# Shaping a minibinder for a Dyadobacter lipocalin-like protein

The starting design was an 82-residue helical minibinder, modelled against the strands and loops of a lipocalin-like domain-containing protein from Dyadobacter. All structures and binding effects here were computed, not measured, and may be mistaken.

Target: MRKLAILFFALGIFSCKKDKESFAPENYLFSAEKNDEKWTGTTEISLQAPDSDTLTLLFKANNSNEVLWVKIKFNEIGSYPLKGNQAGYYSTVGGDVISSNYVMANGDVGHLTVTKYNPAQKLIEGTFDISLTKQYANPENNINILKFANGCFKWKLLK

Starting design: SDDEEIKNFSMIDLMNLMAKVDDPEMQDRLKKLVDKIQEIAEKLKDPDISPEERAEYLRQLRPLIREYRALKRKYEEQARRQ

Co-folded model of the target and the binder:
Amino acid sequence: MRKLAILFFALGIFSCKKDKESFAPENYLFSAEKNDEKWTGTTEISLQAPDSDTLTLLFKANNSNEVLWVKIKFNEIGSYPLKGNQAGYYSTVGGDVISSNYVMANGDVGHLTVTKYNPAQKLIEGTFDISLTKQYANPENNINILKFANGCFKWKLLK
Amino acid sequence: SDDEEIKNFSMIDLMNLMAKVDDPEMQDRLKKLVDKIQEIAEKLKDPDISPEERAEYLRQLRPLIREYRALKRKYEEQARRQ
């Protein structure tokens, strides 16, 4: 992965909200709103194993100090309702200590949608909307719910 | 040598590995590592920690990091073999 390409796109020159107009995120970027604030970064997608249909998506922001993760049983283009251990969020201080962790609790709703899948190019695009409940924060905070809205991503699968 | 093991450790990488793993046994081992490493990391952030306390916590941390790296290698081998 080239540093110049990452820096060029990390400067916020792309927008997932314009995806319907033919502008798409670069190969591994995402955009969303986190509690109504713009929240952007890079996407990592991995398979558990080559013959597995479980796909794990990591949406990494703030120098990877914040990660929203999603796990789905991948079946190409479609809608994936999320529950239980299929999504979560954590943050760290400098990558050393966990500062917060949010999980899907009863009543939380989550969806990830794959809108484009090109196996020849190993390309996946999609959207997400996810609500999570605080499990842990140190220092304590007043943010009991994280709502990730209008999420969209584009990424190529790596073998 | 031991300093290199600790310098290159990232809680981000450990948490990302735990999110990727589906094997219940490996998930459980990673969760226990997260809990133990988090406790030690919080102690090491105390600005008033004595040099003796710091050395002891680093001594406890090294085998946990080694176990994490062994689990990571096992995961990477499983992902590659298929």

The binder's second helix lay across the target's strands, with Ile12, Met15 and Asn16 around target Tyr90 and Ala19 against target Trp69. Binder Lys20 and Asp22 formed salt bridges with target Glu44 and Lys71, respectively. The third helix met the target's Val97–Ile98 loop and Tyr136. Each design was built on, and compared with, the best so far: the working design.

1. With K45S and Y75W, predicted affinity fell. On the fourth helix, Trp75 gained a hydrogen bond to the backbone of target Gln48. On the third, the short Ser45 lost lysine's contact with target Val97, which may have outweighed that gain.

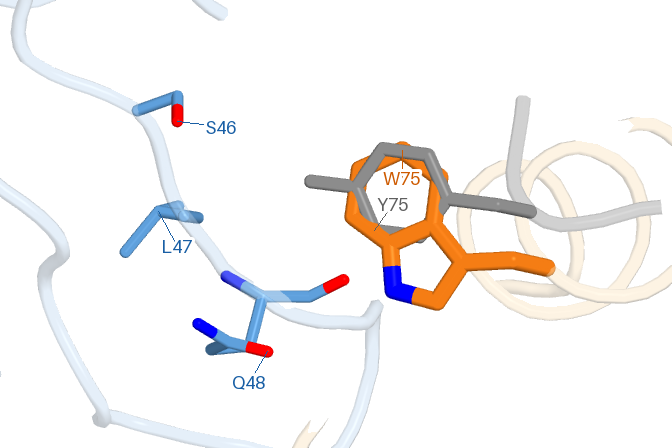
Y75W near target Ser46, Leu47 and Gln48, with the old side chain gray, the new one orange and target residues blue. These views use one predicted model apiece and draw its polar contacts as dashes; the text counts only contacts that most of the models share.

2. The design carrying S10D, M15I and A79P ranked far lower and could not be placed reliably on the target. Binder positions 10 and 79 had only grazed it, whereas Met15 had nestled against target Tyr90 and Ile98. Branched isoleucine may fit there less well than flexible methionine, though proline could also have disturbed the fourth helix.

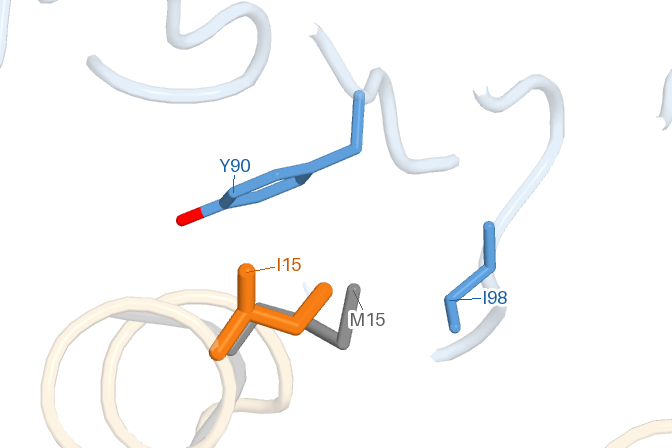
M15I, superimposed on the working design's pose, beside target Tyr90 and Ile98.

3. Q27K and Q38V made a much poorer predicted binder, with no dependable binding arrangement. Binder Gln27 had been peripheral, but Gln38, on the third helix, had hydrogen-bonded to target Tyr136 and the backbone of Ile98. A valine side chain can form neither bond, a plausible cause.

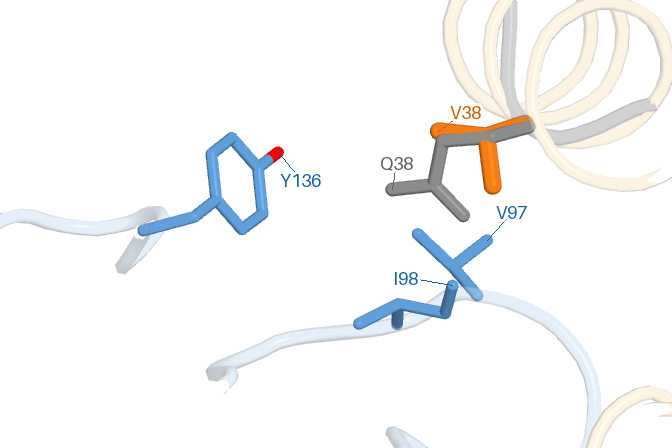
Q38V, overlaid on the working design's pose, with target Val97, Ile98 and Tyr136.

4. Predicted affinity dropped steeply with I12S and Q38W, and the binder's position became uncertain. Serine offered little to replace Ile12's contacts with target Ser64, Thr92 and Gly95, while tryptophan put a bulky ring where Gln38 had made its hydrogen bonds. Either could have been responsible.

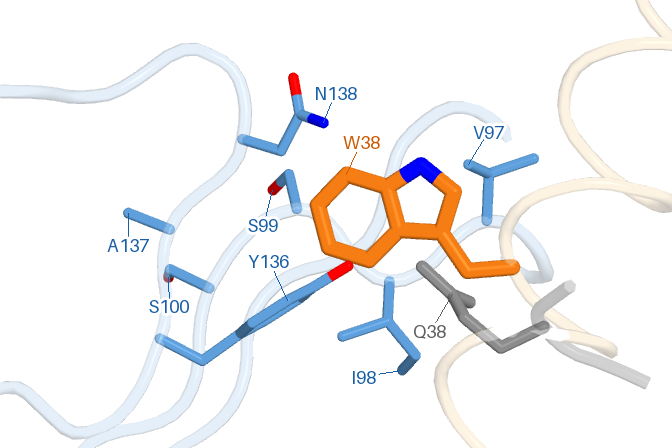
Q38W beside target Val97, Ile98, Tyr136 and Asn138.

5. I12K with K20E ranked about level with the working design. Binder Lys12 still touched target Ser64 and Gly95 and added a hydrogen bond to Asn65. Binder Glu20 gave up the salt bridge to target Glu44 but stayed against Thr56, with a backbone hydrogen bond linking it to Gln48. The bridge therefore seemed dispensable, at least in this pairing.

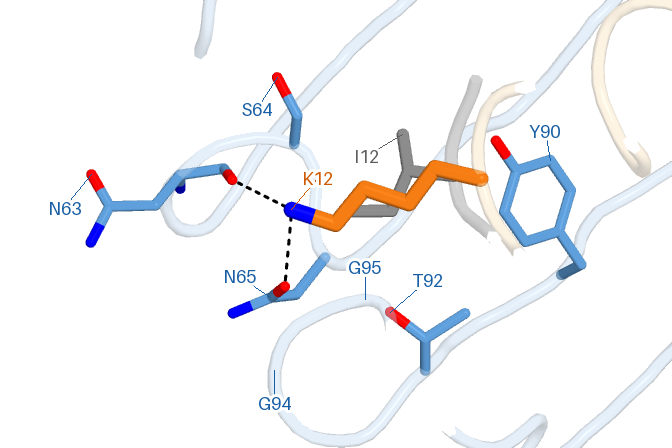
I12K among target Ser64, Asn65, Tyr90, Thr92 and Gly95.

6. M15H and D22N gave a far poorer predicted binder, whose placement was unresolved. Histidine put a polar ring at Met15's hydrophobic contact with target Tyr90 and Ile98. Asparagine removed the charge that had paired binder Asp22 with target Lys71. Their effects could not be separated.

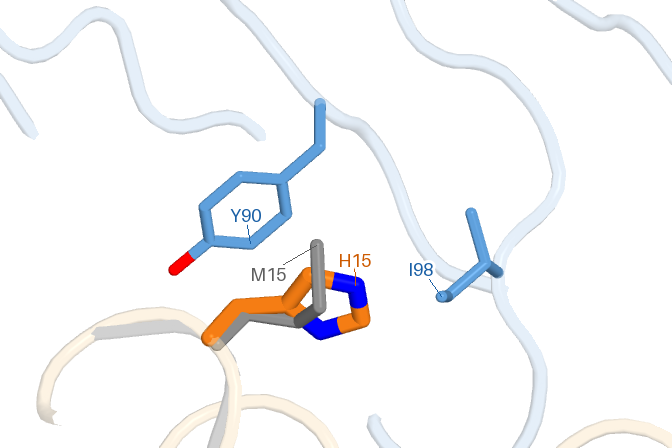
M15H, set onto the working design's pose, next to target Tyr90 and Ile98.

7. Combining K20N with Q38F sent predicted affinity sharply down, leaving no trustworthy model of the complex. Asparagine lacked Lys20's reach and charge toward target Glu44. Since design 5 had managed without that bridge, suspicion fell more on binder Phe38, whose ring cannot hydrogen-bond as glutamine had.

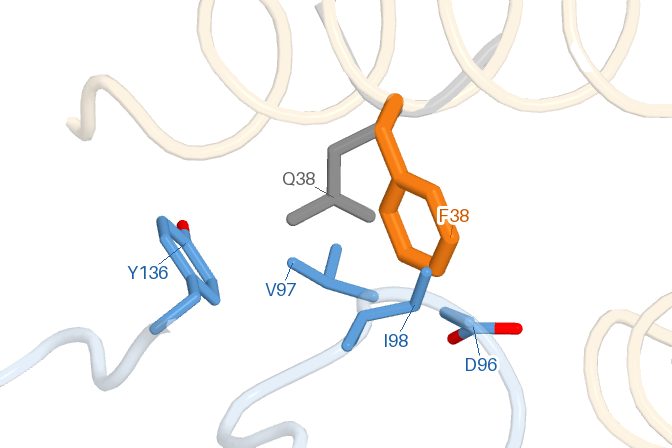
Q38F, superimposed on the working design's pose, near target Asp96, Val97, Ile98 and Tyr136.

8. With D22E, A41K and E42Q, predicted affinity rose. On the third helix, Lys41 reached much further than alanine, lying along target Asp96 and Val97 and forming a salt bridge with Asp96. Binder Gln42 lost glutamate's hydrogen bond to target Tyr136. Binder Glu22 traded aspartate's bonds to target Lys71 and Thr54 for contact and a backbone hydrogen bond with Gln48. Extra positive charge near the target's Asp96 may have helped, though no mutation was isolated. All three entered the working design.

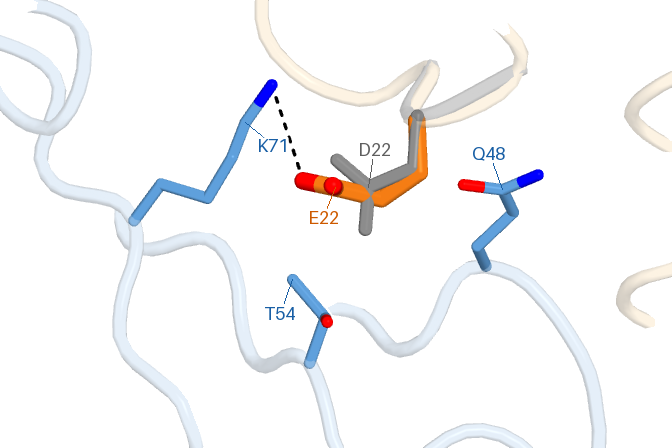
D22E with target Gln48, Thr54 and Lys71.

9. The design with K20L, P47K and A79Q ranked lower. Binder Leu20 rested against target Thr56 and Leu58, without the Glu44 bridge, and position 47 stayed clear of the target. On the fourth helix, Gln79 lost alanine's backbone hydrogen bond to target Gln48, and Tyr75 lost touch with that same residue. A loosening of this edge may have contributed.

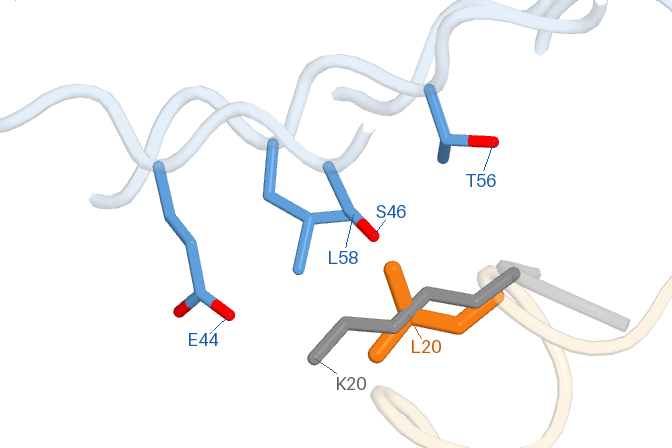
K20L near target Glu44, Ser46, Thr56 and Leu58.

10. Q38L, K45R and A79Y produced a much poorer predicted binder, for which no convincing orientation emerged. Arginine preserved the charge with which binder Lys45 now paired with target Asp96, while tyrosine added bulk near target Gln48. Leucine removed Gln38's side-chain hydrogen bonding, making it a likely contributor.

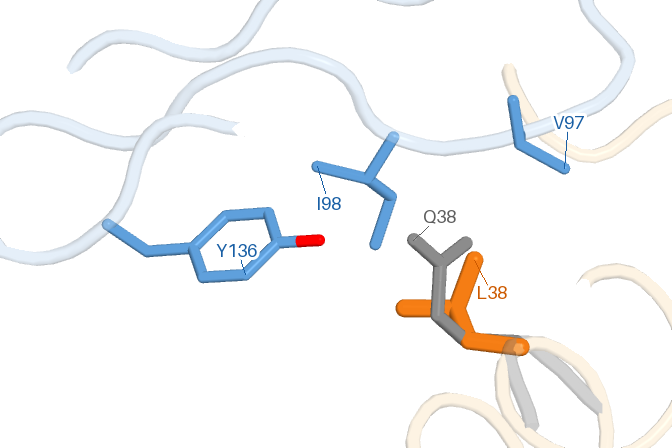
Q38L, overlaid on the working design's pose, beside target Val97, Ile98 and Tyr136.

11. Predicted affinity held roughly steady with A19P, L58E and A79Q. Binder Pro19 stayed against target Trp69, and its backbone hydrogen bond shifted from target Lys71 to Thr56. Proline was perhaps tolerated because the second helix ends here. Binder Gln79 bonded to the backbone of target Leu47 in place of Gln48, and position 58 remained outside the interface.

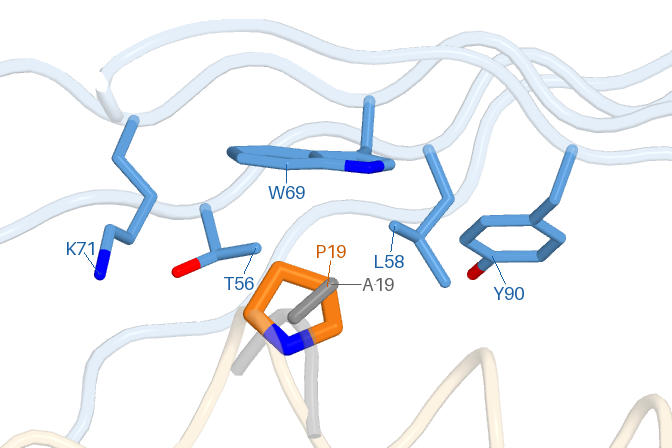
A19P among target Thr56, Leu58, Trp69, Lys71 and Tyr90.

12. M11Y with K20H ranked far lower, and the binding geometry was left in doubt. Binder Met11 had leaned on target Ile98 while bonding, backbone to backbone, with Gly95. A rigid tyrosine ring may have crowded that close approach, although histidine also replaced Lys20's flexible reach across target Thr56 to Glu44.

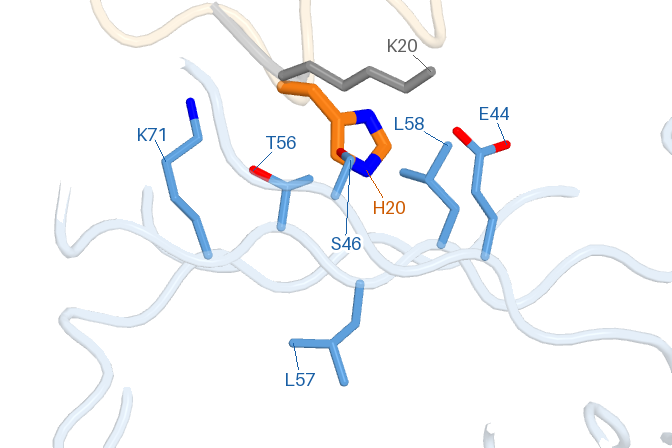
K20H, placed on the working design's pose, near target Glu44, Thr56 and Leu58.

13. I12L, Q27E and K41M lowered predicted affinity. Binder Leu12 kept isoleucine's contacts with target Tyr90 and Thr92 and added Ser64 and Gly95, while Glu27 sat away from the target. Binder Met41 still touched target Asp96 but lost the salt bridge and the Val97 contact, the most evident cost.

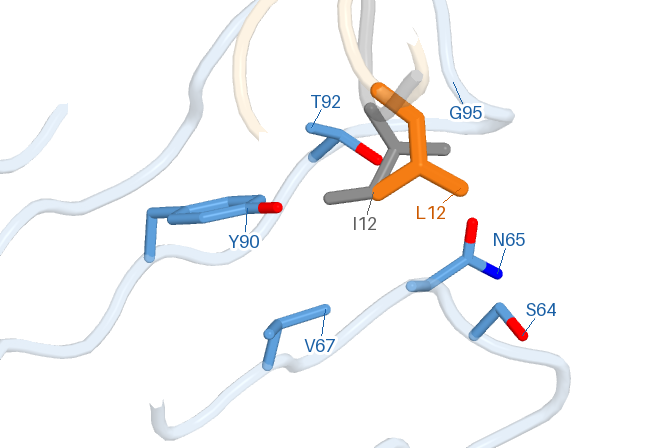
I12L with target Ser64, Tyr90, Thr92 and Gly95.

14. S10L, I12H and K41H together made a far poorer predicted binder. Binder Leu10 only skimmed the target, and His12 formed hydrogen bonds with target Tyr90 and the Ser64 backbone. Binder His41 exchanged lysine's salt bridge for a bond to the backbone of target Asp96. The missing charge may have mattered, but the contacts did not explain so large a fall.

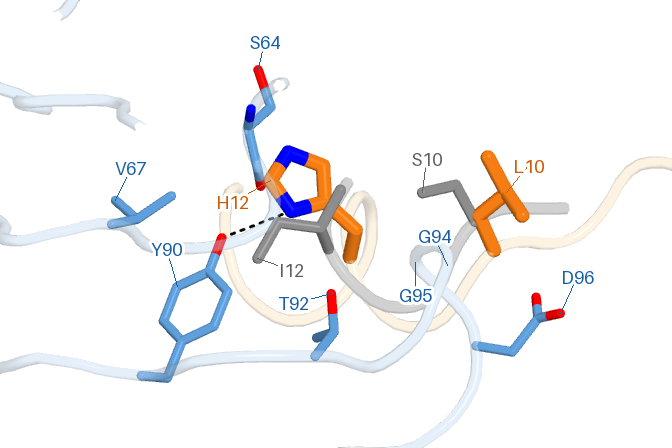
I12H and S10L around target Ser64, Tyr90, Thr92, Gly95 and Asp96.

15. The design bearing V21A and K45R ranked higher. In the binder's loop, Ala21 kept valine's backbone hydrogen bond to target Lys71. Binder Arg45, like lysine, paired with target Asp96 and lay against Val97. These unchanged contacts left the gain unexplained, though arginine's broad charged group can suit a carboxylate well. Both mutations were carried into the working design.

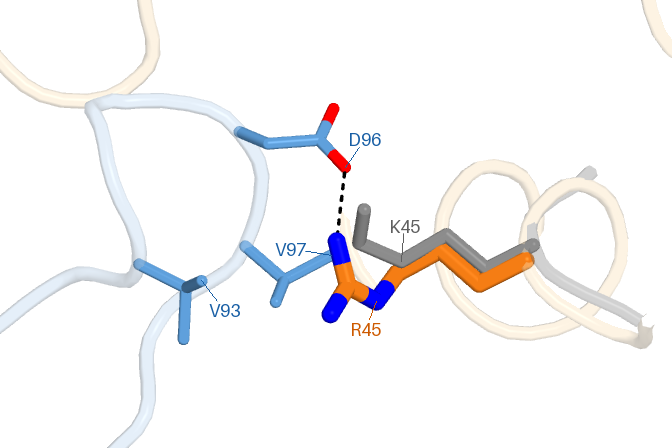
K45R beside target Val93, Asp96 and Val97.

16. A19I, Q38H and A55E left predicted affinity about the same. Binder Ile19 added target Tyr90 to alanine's contact with Trp69, and Glu55 stayed off the interface. Binder His38 lost the bond to target Tyr136 but kept the one to the Ile98 backbone, suggesting that the latter mattered more.

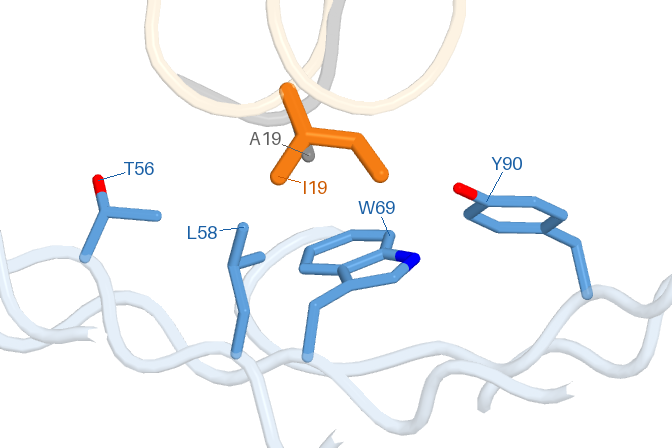
A19I among target Thr56, Leu58, Trp69 and Tyr90.

17. With I12T, E22D and Q38N, the ranking was essentially unchanged. Binder Thr12 shed isoleucine's contacts with target Ser64, Thr92 and Gly95, retaining a backbone hydrogen bond to Tyr90. Binder Asp22 lost glutamate's bond to target Ser52 but regained those to Thr54 and Lys71. Binder Asn38 preserved glutamine's hydrogen bonds, and Gln42 now bonded to target Tyr136 and Asn138. Gains and losses may have balanced.

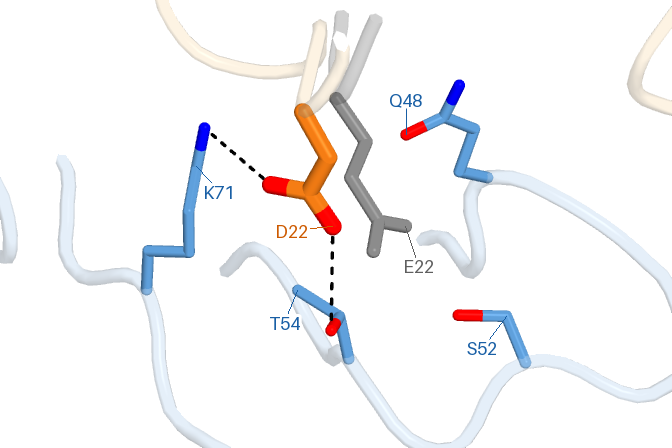
E22D with target Gln48, Ser52, Thr54 and Lys71.

Design 15 was the best overall, carrying V21A, D22E, A41K, E42Q and K45R. It was a far better predicted binder than the starting design, and its interface was modelled with confidence.

Final design: SDDEEIKNFSMIDLMNLMAKAEDPEMQDRLKKLVDKIQEIKQKLRDPDISPEERAEYLRQLRPLIREYRALKRKYEEQARRQ

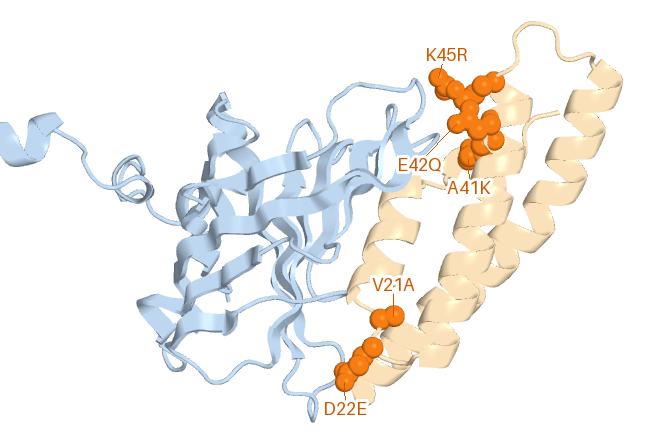
The whole final complex, with the target pale blue, the binder pale orange and side chains that differ from the start as orange spheres.

Because mutations always came in groups, the lessons are inferences. The predictions favor flexible, hydrophobic methionines at binder positions 11 and 15, against target Ile98 and Tyr90, and disfavor the replacements tried there. At binder 38, they favor a compact polar side chain that bonds to the target's Ile98 backbone: glutamine, asparagine or histidine. Every design with valine, leucine, phenylalanine or tryptophan there ranked far lower. They also favor long, positive side chains facing target Asp96 and Val97, with lysine at binder 41 and arginine or lysine at 45, and argue against removing either charge.

Elsewhere, the predictions favor an acidic residue at binder 22, near target Thr54, and a small one at 21. Binder 19 accepted alanine, proline or isoleucine against target Trp69. Isoleucine at binder 12 and lysine at 20 remained the safest choices, although lysine or threonine at 12 and glutamate at 20 were tolerated, while histidine at either appeared only in much poorer predicted binders.